# Substitutions in a minibinder against a DUF4276 family protein

The target is a DUF4276 family protein from Actinomycetes.

Target sequence: MPQRTSDLARLVRARAVAEEAELACVFVHEDLDSCDGADYPVVHRRVQEALRAELGNAHYVLAVEEMEAWLLLFPDALSELVGAWKLPAKYRGKDTGRLADPKGILMREVSKGGRRYRESDAPAVLEKAVTLELHRDPVGSNRSWTRFGADIETCCRDHLKQPTRRR

Starting binder sequence: MDDEDEEDRADFTVVYFDKETNKVRAFRITLGGDEVEVEEVGEESPFYLLFLALMPEEYKKHLKIQ

Computed backbone of the complex, before any changes:
Amino acid sequence: MPQRTSDLARLVRARAVAEEAELACVFVHEDLDSCDGADYPVVHRRVQEALRAELGNAHYVLAVEEMEAWLLLFPDALSELVGAWKLPAKYRGKDTGRLADPKGILMREVSKGGRRYRESDAPAVLEKAVTLELHRDPVGSNRSWTRFGADIETCCRDHLKQPTRRR
Amino acid sequence: MDDEDEEDRADFTVVYFDKETNKVRAFRITLGGDEVEVEEVGEESPFYLLFLALMPEEYKKHLKIQ
């Protein structure tokens, strides 16, 4: 993790220099291979601090467990994408970061009544969630999702230019 | 050399904002051993799609987004 983080940060900075870009915010996403637990904040802080040391205003987004856990926050988007897809009640409203194998839940339980979920469906599920305005009202919780939203708000508030209203 | 070289791979999605041009760009970056792969991505990346969707609309209308 620390070595790969340093290599990544140097690559991003080199690209910004080559493009003469002035970075306002940088977001770096990685999937966590294990469920949410007591070690999540320690791992997140360590990598976040390493990225900030090299890149300044960088936000580490560690999706727990994988981005598929975020899809489970949007059961109505799943059903709207494919009518036969249904999140079993036992997963509804839960802390999806603590669910093991969210990809397996999508493939074997959510989509058992229709065509199987595949990783390539994730953008379509998320697009449906956005179109239906569900992304701002998740069913359940996931600390990596919550942090992601908060970091976007911070970036926008603190580092993006505001519209000119006068003159 | 063994079959576990692939366990040293890391896949990242990086999104950054260029203050000078008001452009948002997203990249998939793969680091593995001595290999580096960089590919610019669009909204087919679920991470980038969500990043754009969670931005407040007042900030998005001043960005160059494709």

All structures and outcomes here come from computation, not from experimental measurement.

## Strand 1 and the helices

Is p.Asp8Leu with p.Phe12Lys predicted to bind more tightly than the reference (the best design so far, initially the starting binder)? Binder Asp8 grazes target Arg4, while Phe12 rests against target Leu8, Val28 and Glu30.

Prediction: No, less tightly. Leu8 of the binder makes no lasting contact, and Lys12 forms a salt bridge with target Glu30 but leaves both nonpolar partners. Lost hydrophobic packing may outweigh the charge pair, though neither substitution is tested alone.

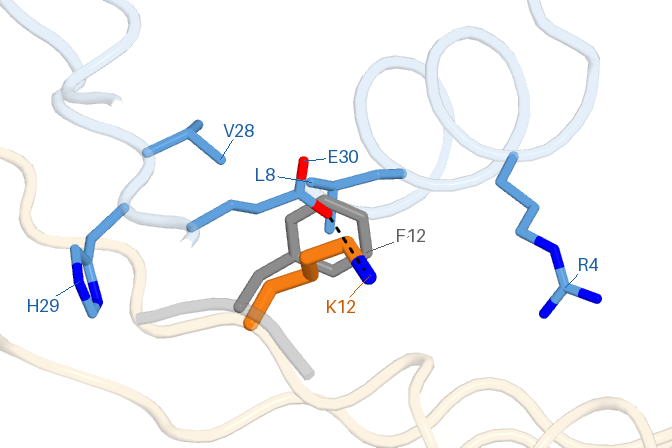
p.Phe12Lys, with the old side chain gray, the new one orange, and target residues including Leu8, Val28 and Glu30 blue. These views use one predicted model apiece and draw its polar contacts as dashes; the discussion ignores those that don't recur across predictions.

Does p.Ala53Thr with p.Tyr59Met strengthen, weaken or preserve modelled binding? Binder Ala53, in helix 1, touches target Val130 and hydrogen-bonds through its backbone to target Arg136. Tyr59, in helix 2, meets target Cys156.

Prediction: Preserves it, by this estimate, and the reference stays. Thr53 keeps the packing but loses the hydrogen bond, while Met59 adds target Leu160. The changes may offset each other.

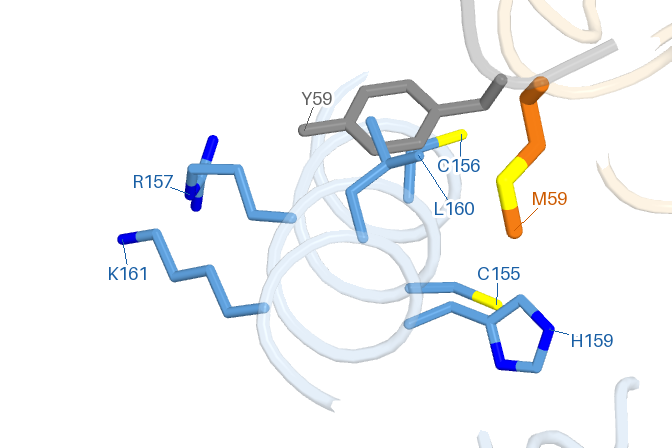
p.Tyr59Met beside target Cys156 and Leu160.

Does p.Leu49Val cost any predicted binding? In binder helix 1, Leu49 lies against target Pro123, Leu126 and Glu127.

Prediction: No cost; modelled binding holds. Val49 reaches only target Glu127, suggesting that the other contacts are dispensable. The reference keeps leucine.

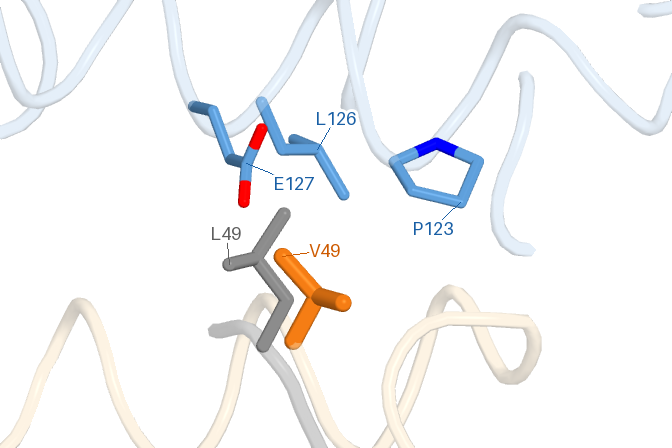
p.Leu49Val with target Pro123, Leu126 and Glu127.

Is a candidate with p.Thr13Ile and p.Tyr16Arg predicted to bind better or worse? In binder strand 1, Thr13 touches target His29 and pairs with its backbone. Tyr16 hydrogen-bonds to target Glu19 and contacts target Leu23 and Val26.

Prediction: Better; computed binding improves, and this candidate becomes the reference. Ile13 keeps the backbone bond. Arg16 still touches target Leu23 and forms a salt bridge with target Glu19, which plausibly helps despite nearby target Arg15, though either substitution could contribute.

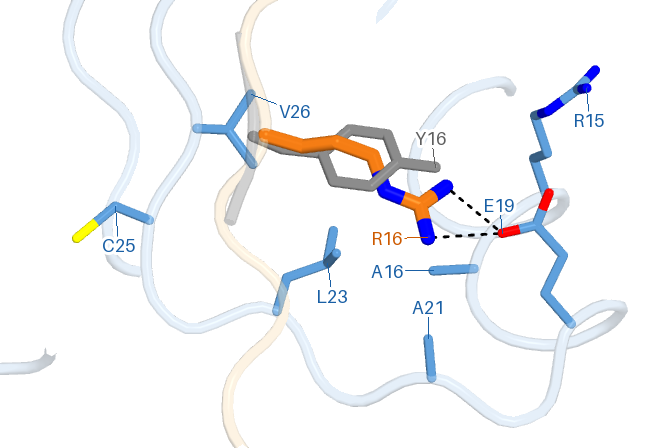
p.Tyr16Arg among target Arg15, Glu19, Leu23 and Val26.

Is p.His62Ile expected to bind more tightly than the new reference? In binder helix 2, His62 leans on target Pro163.

Prediction: No, about as tightly, so it is not retained. Ile62 meets target Leu160 and Gln162 instead, apparently an even exchange.

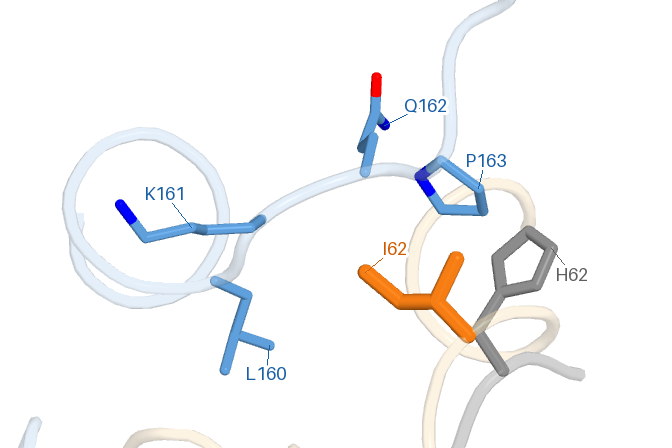
p.His62Ile near target Leu160, Gln162 and Pro163.

## The sheet and its connecting loop

Is p.Val38Glu predicted to strengthen, weaken or preserve binding? In the reference, Val38 of binder strand 3 touches target Arg15.

Prediction: Weakens it greatly, by this estimate. Glu38 forms a salt bridge with that arginine, but binder Asp11 loses its backbone bond to target Asp31. Glutamate favors strands less than valine does and may unsettle the sheet.

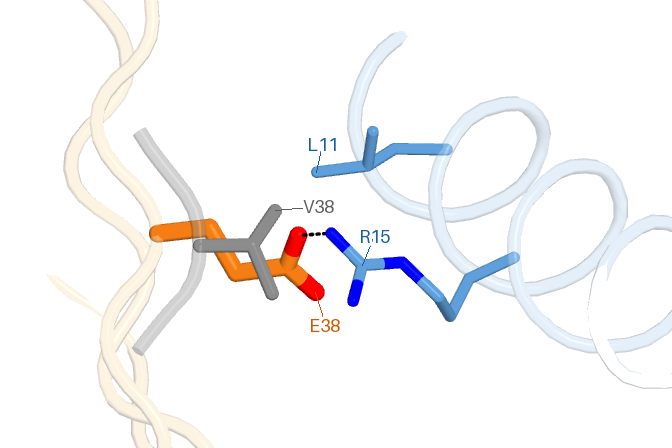
p.Val38Glu with target Leu11 and Arg15.

Is there a computed binding cost to p.Lys19Arg? Binder Lys19, in the loop after strand 1, pairs with the backbone of target Glu22 and touches both it and Ala24.

Prediction: No cost; binding is expected to hold. Arg19 keeps these contacts, adding a salt bridge to target Glu22 and a hydrogen bond to target Thr164. Competition from water may limit their value. The reference is unchanged.

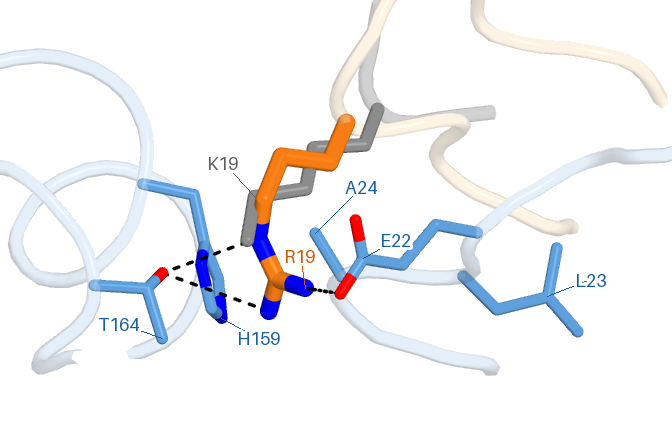
p.Lys19Arg beside target Glu22, Ala24 and Thr164.

Is p.Arg16Met with p.Ile29Trp expected to bind better or worse? Binder Arg16 pairs with target Glu19, while Ile29, in strand 2, contacts target Leu8 and Leu11.

Prediction: Worse; modelled binding drops. Met16 touches target Arg15, Ala16 and Glu19, and Trp29 extends to target Val12 and Arg15. The missing salt bridge or the bulky ring could be responsible.

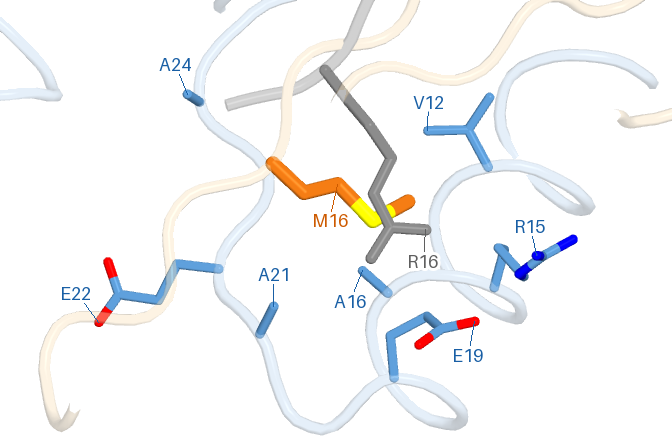
p.Arg16Met with target Arg15, Ala16 and Glu19.

Is p.Val14Pro with p.Arg16Lys predicted to bind more tightly than the reference? Binder Val14, in strand 1, sits against target Leu8 and Val12, and Arg16 engages target Glu19 and Leu23.

Prediction: No, far less tightly. The binder shifts, Pro14 meets target Phe27, and Lys16 makes only glancing contacts. Proline lacks a backbone amide hydrogen and probably distorts the strand, although the lost salt bridge may also matter.

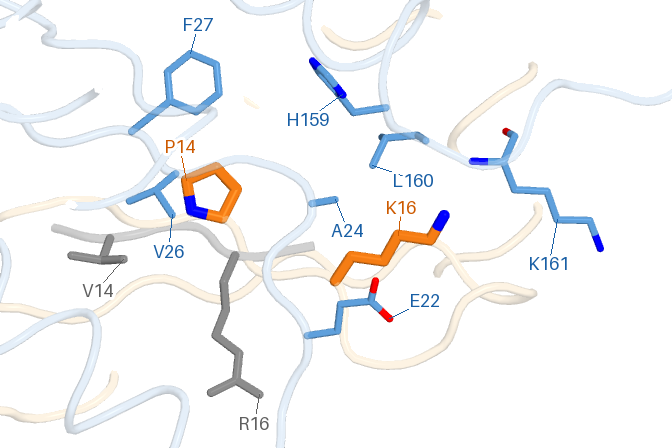
p.Val14Pro and p.Arg16Lys near target Glu22, Ala24 and Phe27, with the old binder overlaid on the new pose.

## Helix 1, the strands and the N-terminal loop

Does p.Phe47Asn strengthen, weaken or preserve computed binding? In binder helix 1, Phe47 nestles against target His29, Val61 and Phe148.

Prediction: Weakens it, by this estimate. Asn47 hydrogen-bonds to target His29 but loses the other partners, and the binder moves. A small polar group seems a poor replacement for the ring on this largely nonpolar patch.

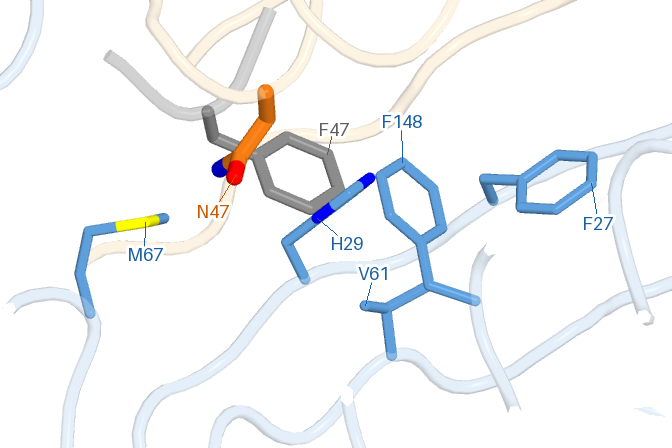
p.Phe47Asn among target His29, Val61 and Phe148.

Does p.Ile13Thr with p.Thr30Ile cost any modelled binding? Binder Ile13 pairs with the backbone of target His29, while Thr30, in strand 2, has no regular target partner.

Prediction: No cost; computed binding holds, and the reference stands. Thr13 keeps the backbone bond, and Ile30 remains unengaged. This suggests that Arg16 matters more than Ile13 in their joint gain.

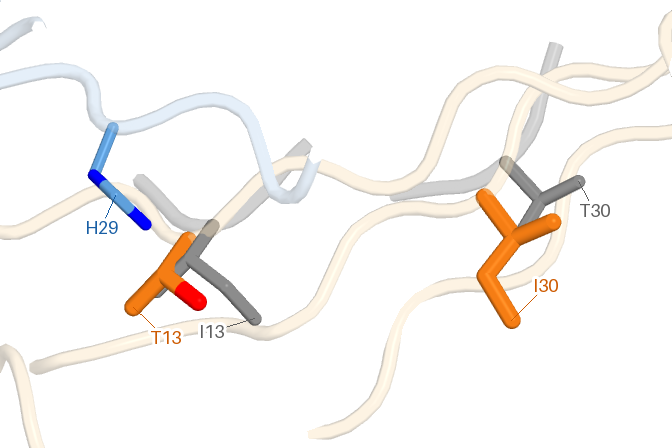
p.Ile13Thr and p.Thr30Ile with target His29.

Is p.Val36Leu with p.Ala53Leu predicted to bind better or worse? Binder Val36, in strand 3, touches target Leu11. Ala53 touches target Val130, and in this reference its backbone bonds to target His135.

Prediction: Worse; expected binding drops. Leu36 keeps its partner, while Leu53 adds target Glu127 but loses the hydrogen bond. Threonine loses a backbone bond here without evident harm, so extra bulk at either position seems the likelier cause.

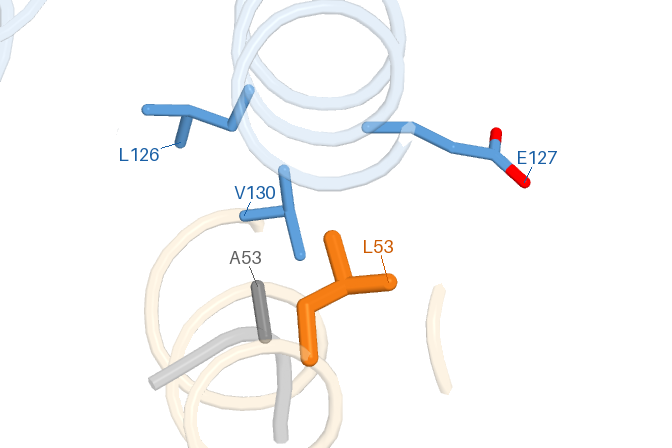
p.Ala53Leu beside target Leu126, Glu127 and Val130.

Is p.Glu7Leu expected to tighten binding? Glu7, in the binder's N-terminal loop, has no persistent contact with the target.

Prediction: No, modelled binding is much looser. Leu7 also finds no partner, yet the binder moves and strand 1 pairs with different target residues. Local contacts do not explain this slip.

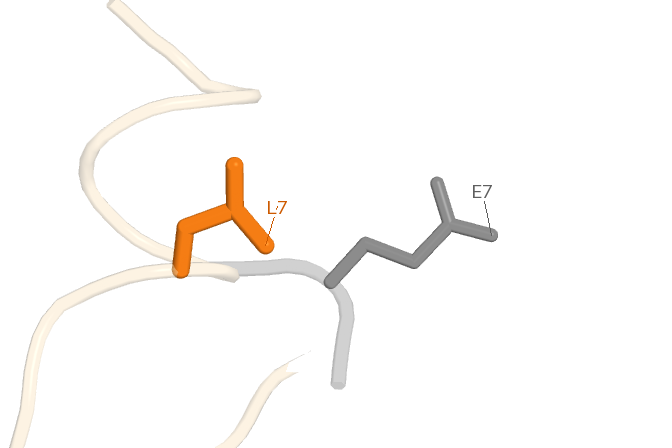
p.Glu7Leu, with the old binder overlaid on the new pose and no target residue near enough to draw.

Does p.Phe27Ser strengthen, weaken or preserve predicted binding? Binder Phe27, in strand 2, only brushes target Arg15.

Prediction: Weakens it, by this estimate. Ser27 makes no stable target contact. So little is lost directly that the ring's role may be to support the binder's own fold.

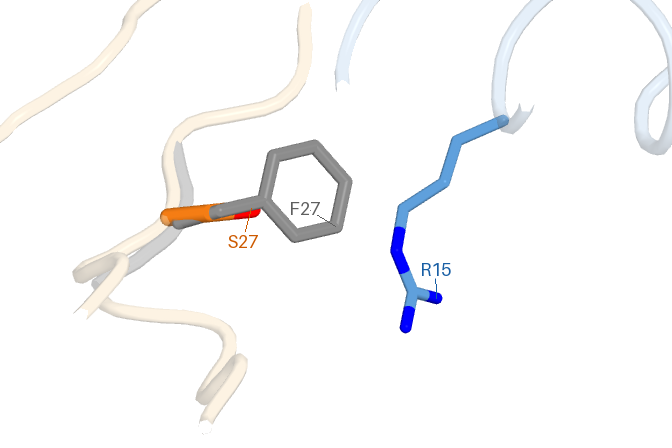
p.Phe27Ser near target Arg15.

## Along the two helices

Does p.Phe51Val cost any computed binding? In binder helix 1, Phe51 presses against target Phe27, Phe148 and Ile152.

Prediction: No, it gains modelled binding and becomes the reference. Val51 keeps the same partners, while binder Phe47 adds target Phe27 and Val28, and binder Met55 adds target Ile152. The smaller side chain may let its neighbors settle closer.

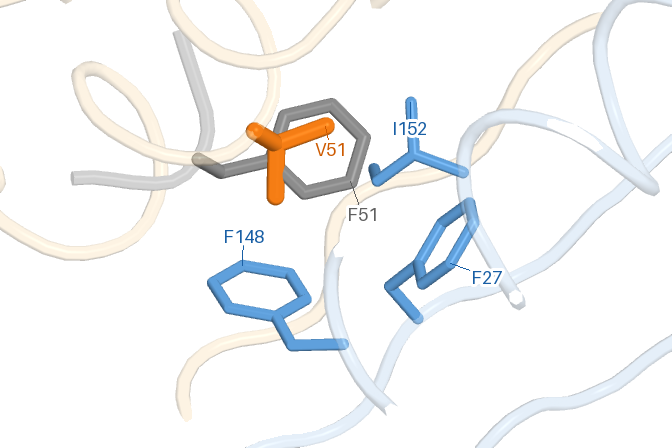
p.Phe51Val with target Phe27, Phe148 and Ile152.

Is p.Val51Trp expected to bind better or worse than this reference? Binder Val51 occupies the patch formed by target Phe27, Phe148 and Ile152.

Prediction: Far worse; computed binding drops sharply. Trp51 touches the same residues, but the binder is displaced and its strand pairing changes. The order of valine, then phenylalanine, then tryptophan suggests limited room.

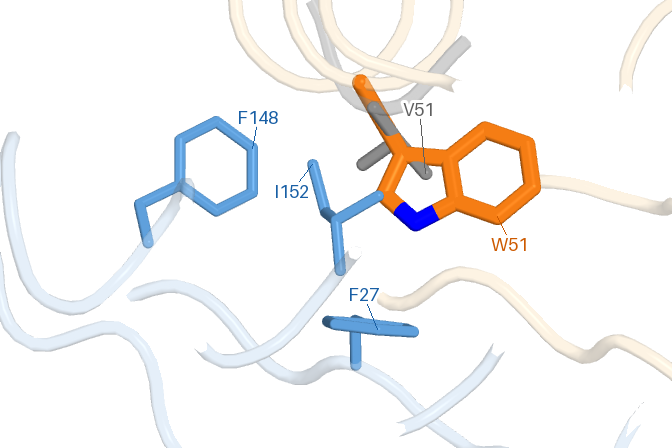
p.Val51Trp with target Phe27, Phe148 and Ile152.

Is p.Glu57Ser with p.Glu58Lys predicted to bind more tightly than the reference? Neither glutamate, both in binder helix 2, consistently touches the target.

Prediction: No, far less tightly. The new residues also lack partners, so direct contacts offer no explanation. Losing negative charge might reduce longer-range attraction to target Arg136 and Lys161.

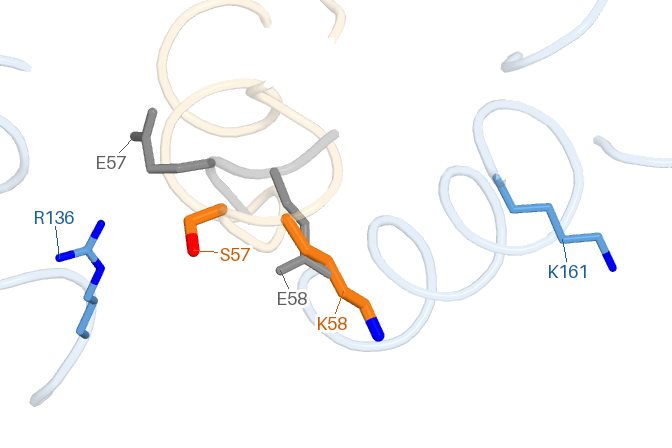
p.Glu57Ser and p.Glu58Lys with target Arg136 and Lys161.

## The whole interface

The best design carries p.Thr13Ile, p.Tyr16Arg and p.Phe51Val. It is predicted to bind far better than the starting binder, with a confidently modelled interface.

Final sequence: MDDEDEEDRADFIVVRFDKETNKVRAFRITLGGDEVEVEEVGEESPFYLLVLALMPEEYKKHLKIQ

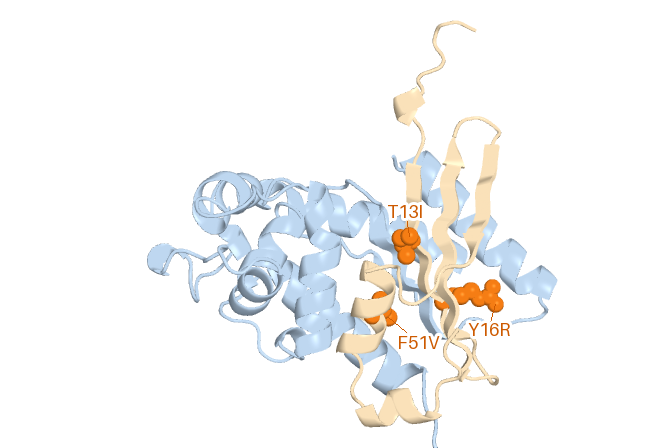
The final complex, with the target pale blue, the binder pale orange and side chains that differ from the start as orange spheres.

The predictions favor a binder whose strand 1 pairs backbone to backbone along target Ala24 to Asp31. On that strand, hydrophobic Phe12 and Val14 cover target Leu8, and Arg16 meets target Glu19. Binder position 13 accepts threonine or isoleucine.

On binder helix 1, they favor a nonpolar face of well-matched sizes: aromatic Phe47, compact Val51 and probably a small residue at 53. Binder Leu50 and Leu54, never varied, complete the packing against target Trp145 and Phe148. Binder positions 19, 49, 59 and 62 tolerate the alternatives tried.

The predictions argue against tryptophan at binder position 51, asparagine at 47, glutamate at 38 and probably proline in strand 1. They also favor keeping binder Glu7, Phe27 and the Glu57–Glu58 pair, because a residue with little target contact is not necessarily safe to replace.